The target is a BTB domain-containing protein from Serendipita.

Target sequence: MSVDEYTIIADQDRFVITKDQLLSDPGNYFATYFLGDFEEAKSGAKELILHKEPLIIRLIQAHLRGYDVIPIPDSIVPSYMTKDGATQNLLKDAQYFGLTMLEDKIIAHLESQEVDPLPKATRSYKLAVSWE

Starting binder: GEIEVRADPEELQRAYRRFVREQLPRIAAAQGFTFREYMTMVEIFAGQDPDDAEAEPVGERLKGKVRVTVEELPPQ

Here is the predicted structure of the unmutated complex.
């Protein structure tokens, strides 16, 4: 039952995430590392050490477990960081870790606090990607 | 495998990110790249400006296994 568990280690803190939880935000860094086609997944790696603030990993874990982490509660923001700063830091890390669903939630939250966005650029592009 | 999208910059960036996260790992792993080398490619893709028609595709790193082109379209 628990053989599909994976651990992220940040500083001295351990964050356990199940396979189903890893897959809940598709295409993310952790799913690629643990479940993908690179050597770490093929060799059966179950742990990943990261040099990231443990708060960020805790919020990511909660997100992958299905909880709403936005807005970030004031009570968990470190004294050296503002709530807005913590939100911006989480956005940067959601982008880096490819947590697209979390990123979208953060962007939607930030946009709900703003005046209507400026008009979109009028340019358009053709992107073509092919691979074997 | 192929993707062709005609889009504004934001929709084009979303298509880029989807390819990079959903397809590129298998391609890179098959060519012997490590996870860290893949993440370097991800960071390069994230830094590309879809508004820059001179942006260089990542094809050199993938030895022709992936071809990426971006072309600015005339206004309609």
């Amino acid at each position: 039952m628990s053989v599909d568990e994976y651990t992220i280690i940040a500083d001295q803190d351990r964050f356990v995430i199940t396979k189903d939880q890893l897959l809940s935000d598709p295409g993310n860094y952790f799913a690629t590392y643990f479940l993908g086609d690179f050597e770490e997944a093929k060799s059966g790696a179950k742990e990943l050490i990261l040099h990231k603030e443990p708060l960020i990993i805790r919020l990511i874990q909660a997100h992958l477990r299905g909880y709403d982490v936005i807005p970030i509660p004031d009570s968990i923001v470190p004294s050296y960081m503002t709530k807005d700063g913590a939100t911006q830091n989480l956005l940067k890390d959601a982008q880096y870790f490819g947590l697209t669903m979390l990123e979208d939630k953060i962007i939607a939250h930030l946009e709900s606090q703003e005046v209507d966005p400026l008009p979109k650029a009028t340019r358009s592009y053709k992107l073509a990607v092919s691979w074997e | 495998g192929e993707i062709e999208v005609r889009a504004d910059p934001e929709e084009l960036q979303r298509a880029y990110r989807r390819f990079v996260r959903e397809q590129l790992p298998r391609i890179a792993a098959a060519q012997g790249f490590t996870f860290r080398e893949y993440m370097t490619m991800v960071e390069i893709f994230a830094g590309q400006d879809p508004d820059d028609a001179e942006a260089e595709p990542v094809g050199e790193r993938l030895k022709g296994k992936v071809r990426v082109t971006v072309e600015e379209l005339p206004p309609q």

All structures and binding outcomes here are computed predictions, and none comes from an experiment.

## Mutant 1

Problem: What does F33I, in a binder loop, do?

Solution: Predicted affinity is essentially unchanged, so the starting binder remains the working design. Both side chains only graze target F38, suggesting that the ring adds little here.

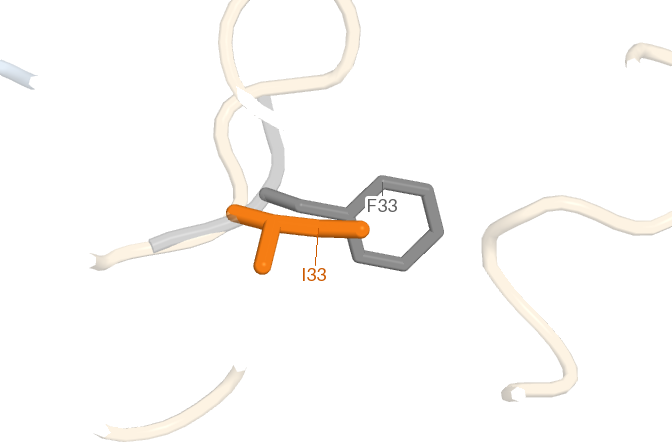
F33I, with no target residue near enough to draw; close-ups show old side chains gray, new ones orange and target residues blue. Only one of the repeated predictions is pictured each time, with dashes for its possible hydrogen bonds; the text counts only contacts that most of the models share.

## Mutant 2

Problem: How does V5D+F35M, in the binder's first strand and second helix, fare?

Solution: Predicted affinity falls, and the pair is dropped. D5 keeps the backbone hydrogen bond to target L127, and M35 meets target Y29, T32, Y33 and F38, as F35 did. Aspartate suits strands poorly, and methionine may fit this aromatic patch less snugly; either could be responsible.

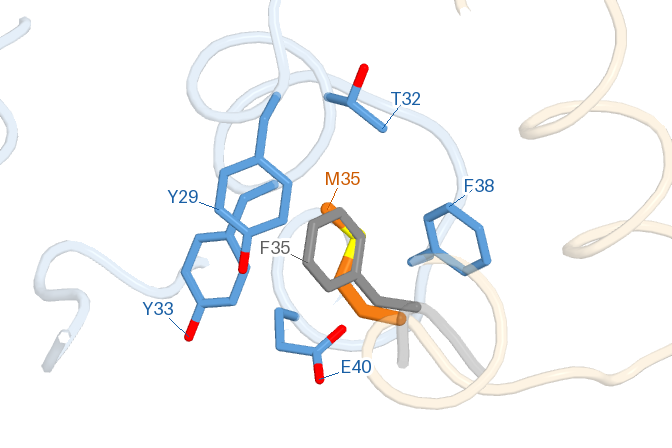
F35M beside target Y29, T32, Y33, F38 and E40.

## Mutant 3

Problem: What follows from E4W+V66Q, one mutation in each binder strand?

Solution: The mutant is inferior by the score and is discarded. W4 lies against target K126 and A128 but forfeits the salt bridge to K126, while Q66 settles against target W131. Binder G1 and I3 lose their backbone bonds to the target, so weaker strand pairing may contribute.

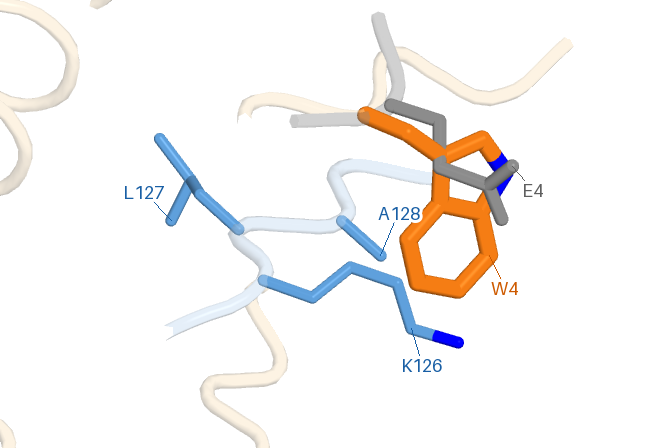
E4W with target K126, L127 and A128.

## Mutant 4

Problem: How does A29P, in the binder's first helix, affect binding?

Solution: It brings a predicted gain and enters the working design. Like alanine, proline touches target D37 and F38, perhaps fitting them better with its ring. The binder's first strand also shifts: G1 pairs with target V129 instead of W131, and E2 forms a salt bridge with target K126. The benefit may therefore be indirect.

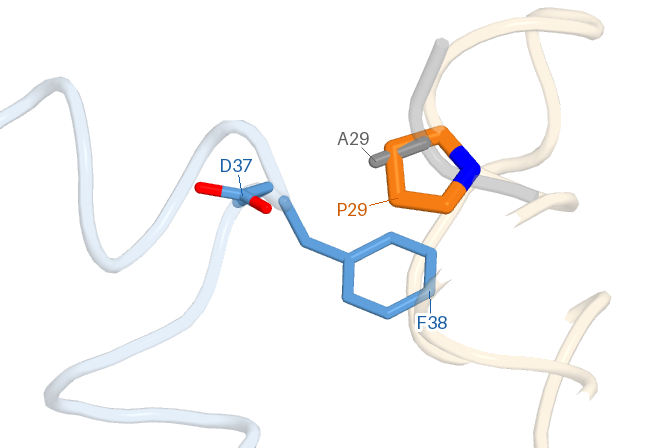
A29P next to target D37 and F38.

## Mutant 5

Problem: What does Q23E+P25L+Y38W do in the binder's first two helices?

Solution: Computed binding goes up, and all three carry forward. E23 keeps glutamine's contact with target V129. L25 reaches target F38 as well as T32, which proline already touched, and W38 sets a larger ring against the same two residues. Fuller hydrophobic packing is plausible, though no mutation can be credited alone.

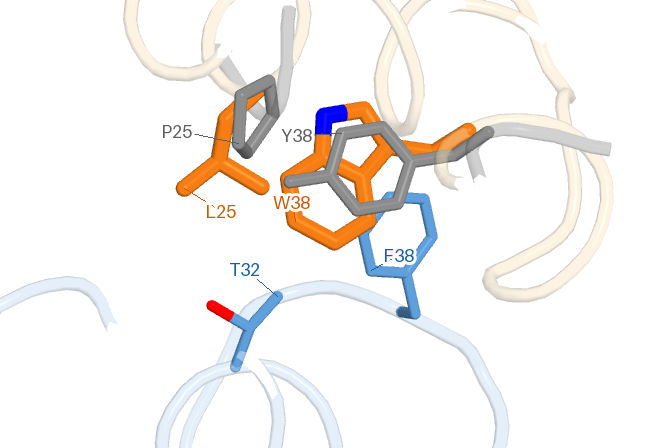
Y38W and P25L by target T32 and F38.

## Mutant 6

Problem: How does E43M+V68Y, in the binder's second helix and second strand, compare?

Solution: Predicted affinity decreases, so neither is kept. M43 still touches target Y96 and Y68 still touches target V129, but binder R17 loses hydrogen bonds to the backbone of target Q95 and Y96. Tyrosine may be too bulky here, or glutamate's polarity may matter.

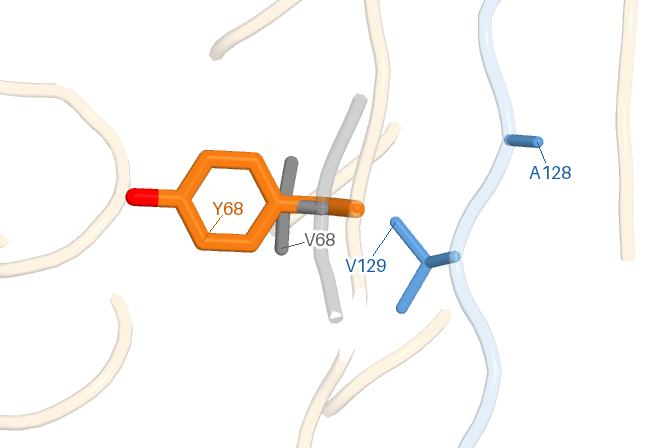
V68Y near target A128 and V129.

## Mutant 7

Problem: What happens with K65H, in the loop before the binder's second strand?

Solution: Computed binding holds steady, and lysine stays. Histidine preserves the packing on target W131 and the backbone pairing with target E132. Its extra hydrogen bond to that backbone apparently adds little.

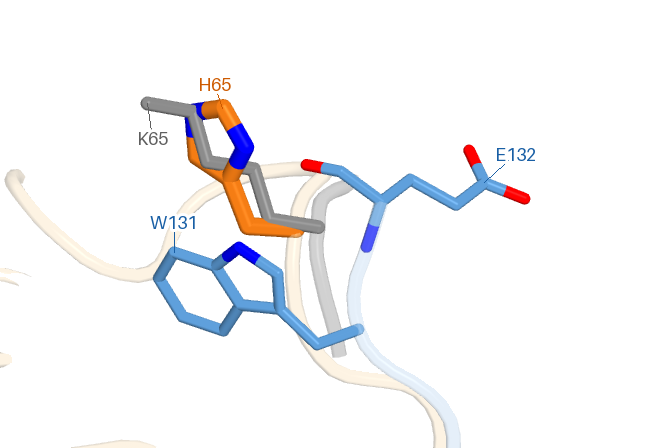
K65H alongside target W131 and E132.

## Mutant 8

Problem: What comes of F19Y+E23F+L73Y, in the binder's first helix and tail?

Solution: The result is a predicted loss, and the set is dropped. F23 extends from target V129 to S130 and W131, but Y19 loses target A128. Y73 keeps its backbone bond to target S124 and its contact with K126, yet stops packing on S124 and Y125. These losses may outweigh the added contact.

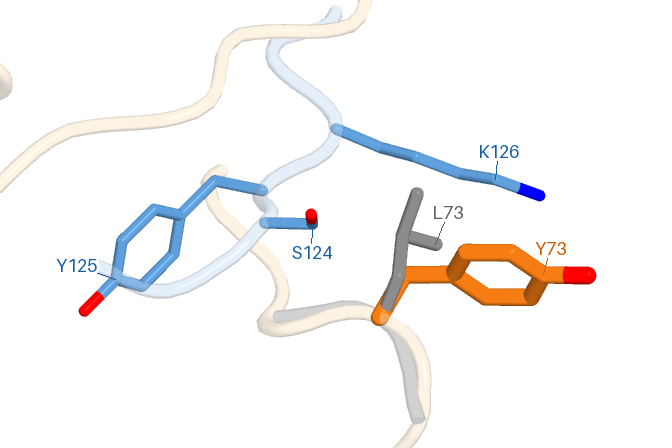
L73Y with target S124, Y125 and K126.

## Mutant 9

Problem: Does P50K, in a binder loop, matter?

Solution: Predicted affinity hardly moves, and proline remains. Neither residue touches the target consistently, so the new charge probably lacks a partner there.

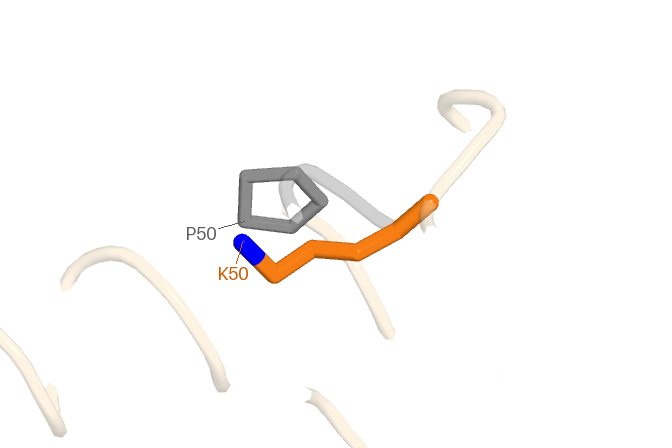
P50K, with the old binder overlaid on the new pose and no target residue near enough to draw.

## Mutant 10

Problem: What is the effect of R6S, in the binder's first strand?

Solution: The mutant is level by the score and is not adopted. Arginine hydrogen-bonds to target T122 and S124, whereas serine only brushes them. Those bonds seem dispensable, perhaps because water competes for them.

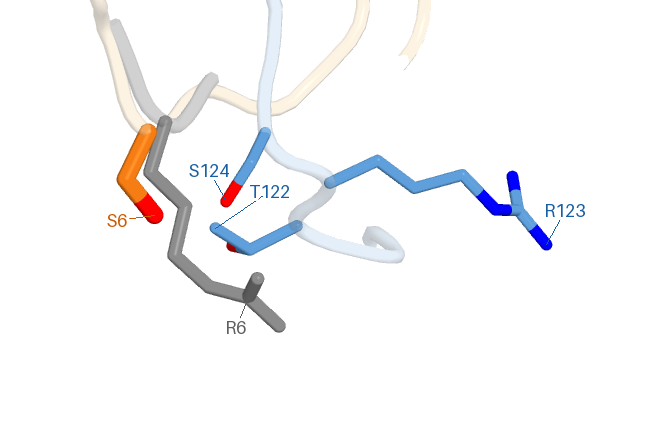
R6S beside target T122, R123 and S124.

## Mutant 11

Problem: How does Q48L+D52A, in a binder loop and the third helix, fare?

Solution: There is no clear predicted change, so the working design stands. L48 reaches target Y96, which glutamine did not steadily touch, while position 52 stays out of contact. Binder E43 gains a hydrogen bond to Y96 as R17 loses its bonds to the nearby target backbone, possibly an even trade.

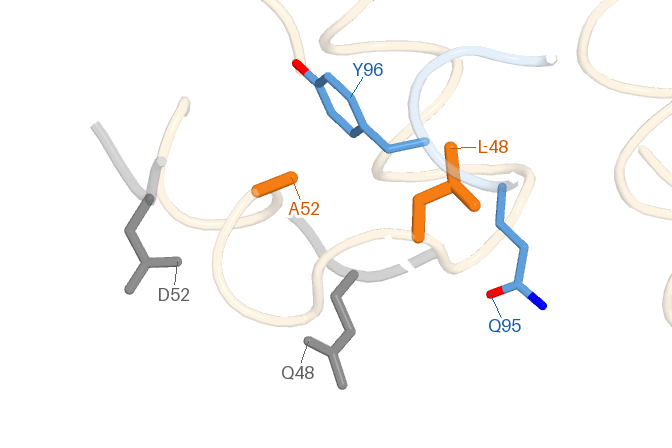
Q48L and D52A, with target Q95 and Y96.

## Mutant 12

Problem: What does F35Y+E72Y do in the binder's second helix and second strand?

Solution: Computed binding goes down, and both are discarded. Y35 exchanges packing on target Y29 for a hydrogen bond to its backbone. Y72 still lies against target R123 and Y125 but cannot form glutamate's salt bridge with R123. Either loss could explain the decline.

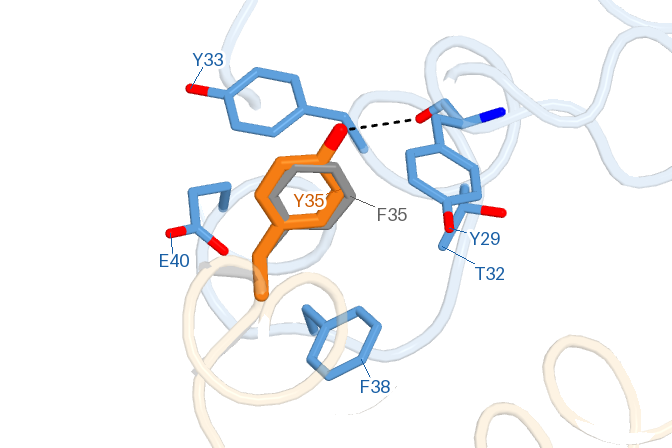
F35Y among target Y29, T32, Y33, F38 and E40.

## Mutant 13

Problem: How does P50F+L73I, at two binder loop positions, compare?

Solution: Predicted affinity stays about the same, and neither is retained. F50, like proline, finds no steady target partner. I73 reproduces leucine's backbone bond to target S124 and its packing on S124, Y125 and K126, suggesting that either aliphatic shape fits.

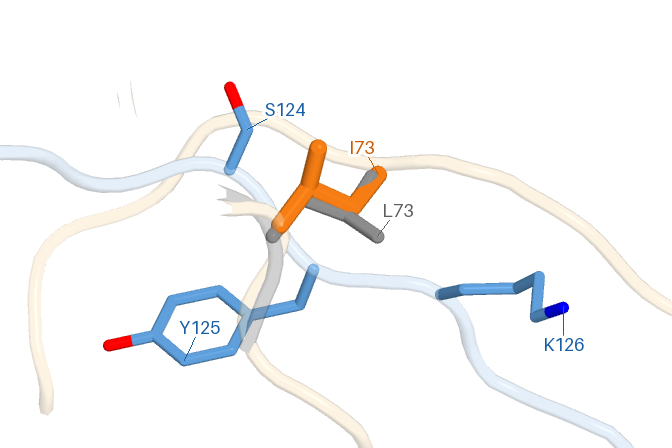
L73I against target S124, Y125 and K126.

## Mutant 14

Problem: What follows from R6Q+Y16F, in the binder's first strand and first helix?

Solution: The mutant ties by the score, leaving the working design in place. Q6 rests on target S124 without arginine's hydrogen bonds, which again appear optional. With or without its hydroxyl, residue 16 only skims target L127.

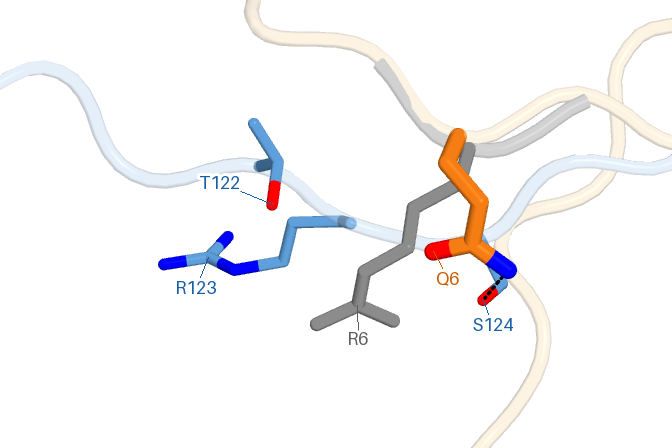
R6Q near target T122, R123 and S124.

## Mutant 15

Problem: Does R36Q, in the binder's second helix, change anything?

Solution: Computed binding is much as before, so arginine stays. It grazes target L48 and I49, while glutamine grazes target Y29 and Y96. Neither seems close enough to contribute much.

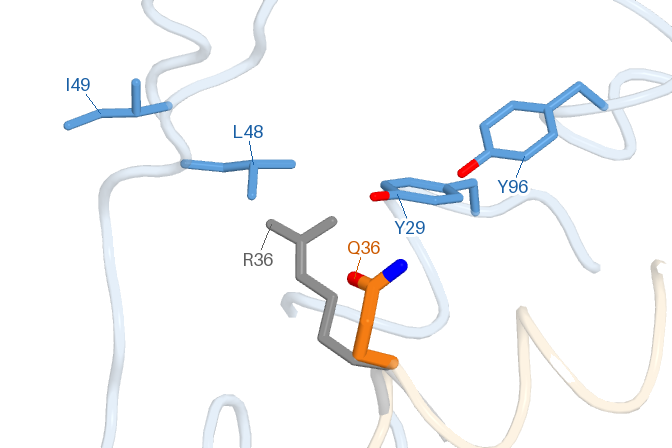
R36Q with target Y29, L48, I49 and Y96.

## Mutant 16

Problem: What does A46H+D52A, in the binder's second and third helices, do?

Solution: Predicted affinity rises, and both join the working design. Neither position steadily touches the target, before or after. Binder E43 gains a hydrogen bond to target Y96, but it also did so with Q48L+D52A, without a net benefit. The contacts leave this gain unexplained.

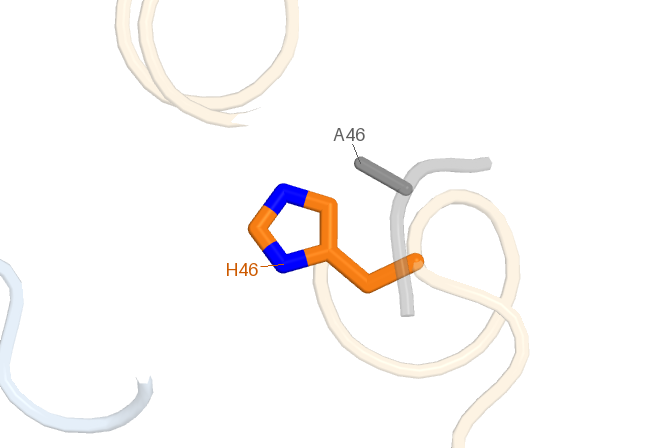
A46H, with no target residue near enough to draw.

## Mutant 17

Problem: How does R21E+E71K, in the binder's first helix and second strand, fare?

Solution: This is a predicted loss, and the pair is dropped. R21 donates hydrogen bonds to the backbone of target Y96 and F97 and packs on G98; glutamate loses all of these. K71 keeps its backbone pairing with target K126 but places like charges on neighbouring strands. Either reversal could be costly.

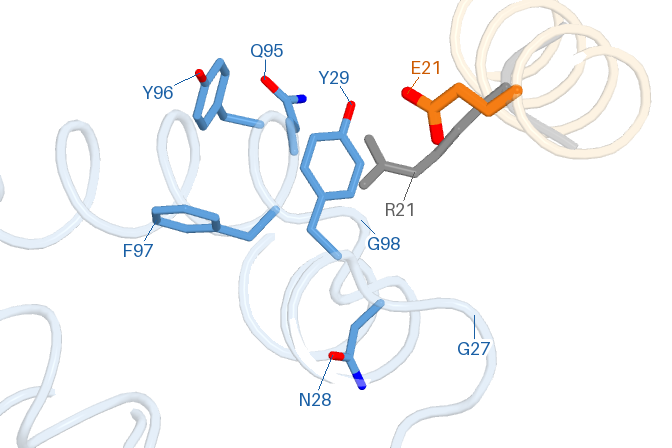
R21E by target G27, N28, Y29, Q95, Y96, F97 and G98.

## What the target favors

The best design carries Q23E+P25L+A29P+Y38W+A46H+D52A. It is far superior to the start by the score, and its interface is predicted with confidence.

Final binder: GEIEVRADPEELQRAYRRFVREELLRIAPAQGFTFREWMTMVEIFHGQDPDAAEAEPVGERLKGKVRVTVEELPPQ

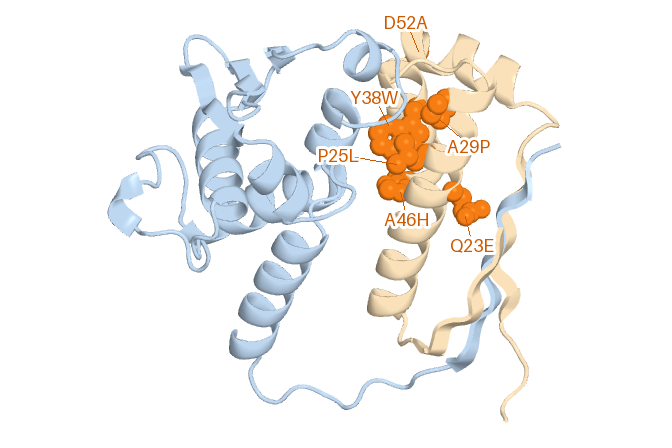
The final complex, with the target pale blue, the binder pale orange and mutated side chains as orange spheres.

The predictions favor two binder strands, around residues 1–7 and 65–73, pairing through their backbones with target R123–E132. Nonpolar side chains cover this segment: binder I3, V5, F19, V68 and V70 meet target Y125, L127 and V129, while binder I27, L62 and V66 meet target W131. Leucine or isoleucine suits binder position 73.

On the target's helical side, the predictions favor hydrophobic packing by binder L25, P29, F35, W38 and M39 across target Y29, T32, Y33, F38 and Y96. Polar contacts worth preserving are binder R21 with the backbone of target Y96 and F97, binder E43 with target Y96, and binder E72 with target R123. Binder positions 6, 36, 50 and 65 appear tolerant.

The predictions disfavor replacing binder F35 with methionine or tyrosine, reversing the charges at 21 and 71, and putting aspartate at 5 or large aromatics at 4, 68, 72 and 73. Each of these appears only alongside other mutations, so its individual cost remains uncertain.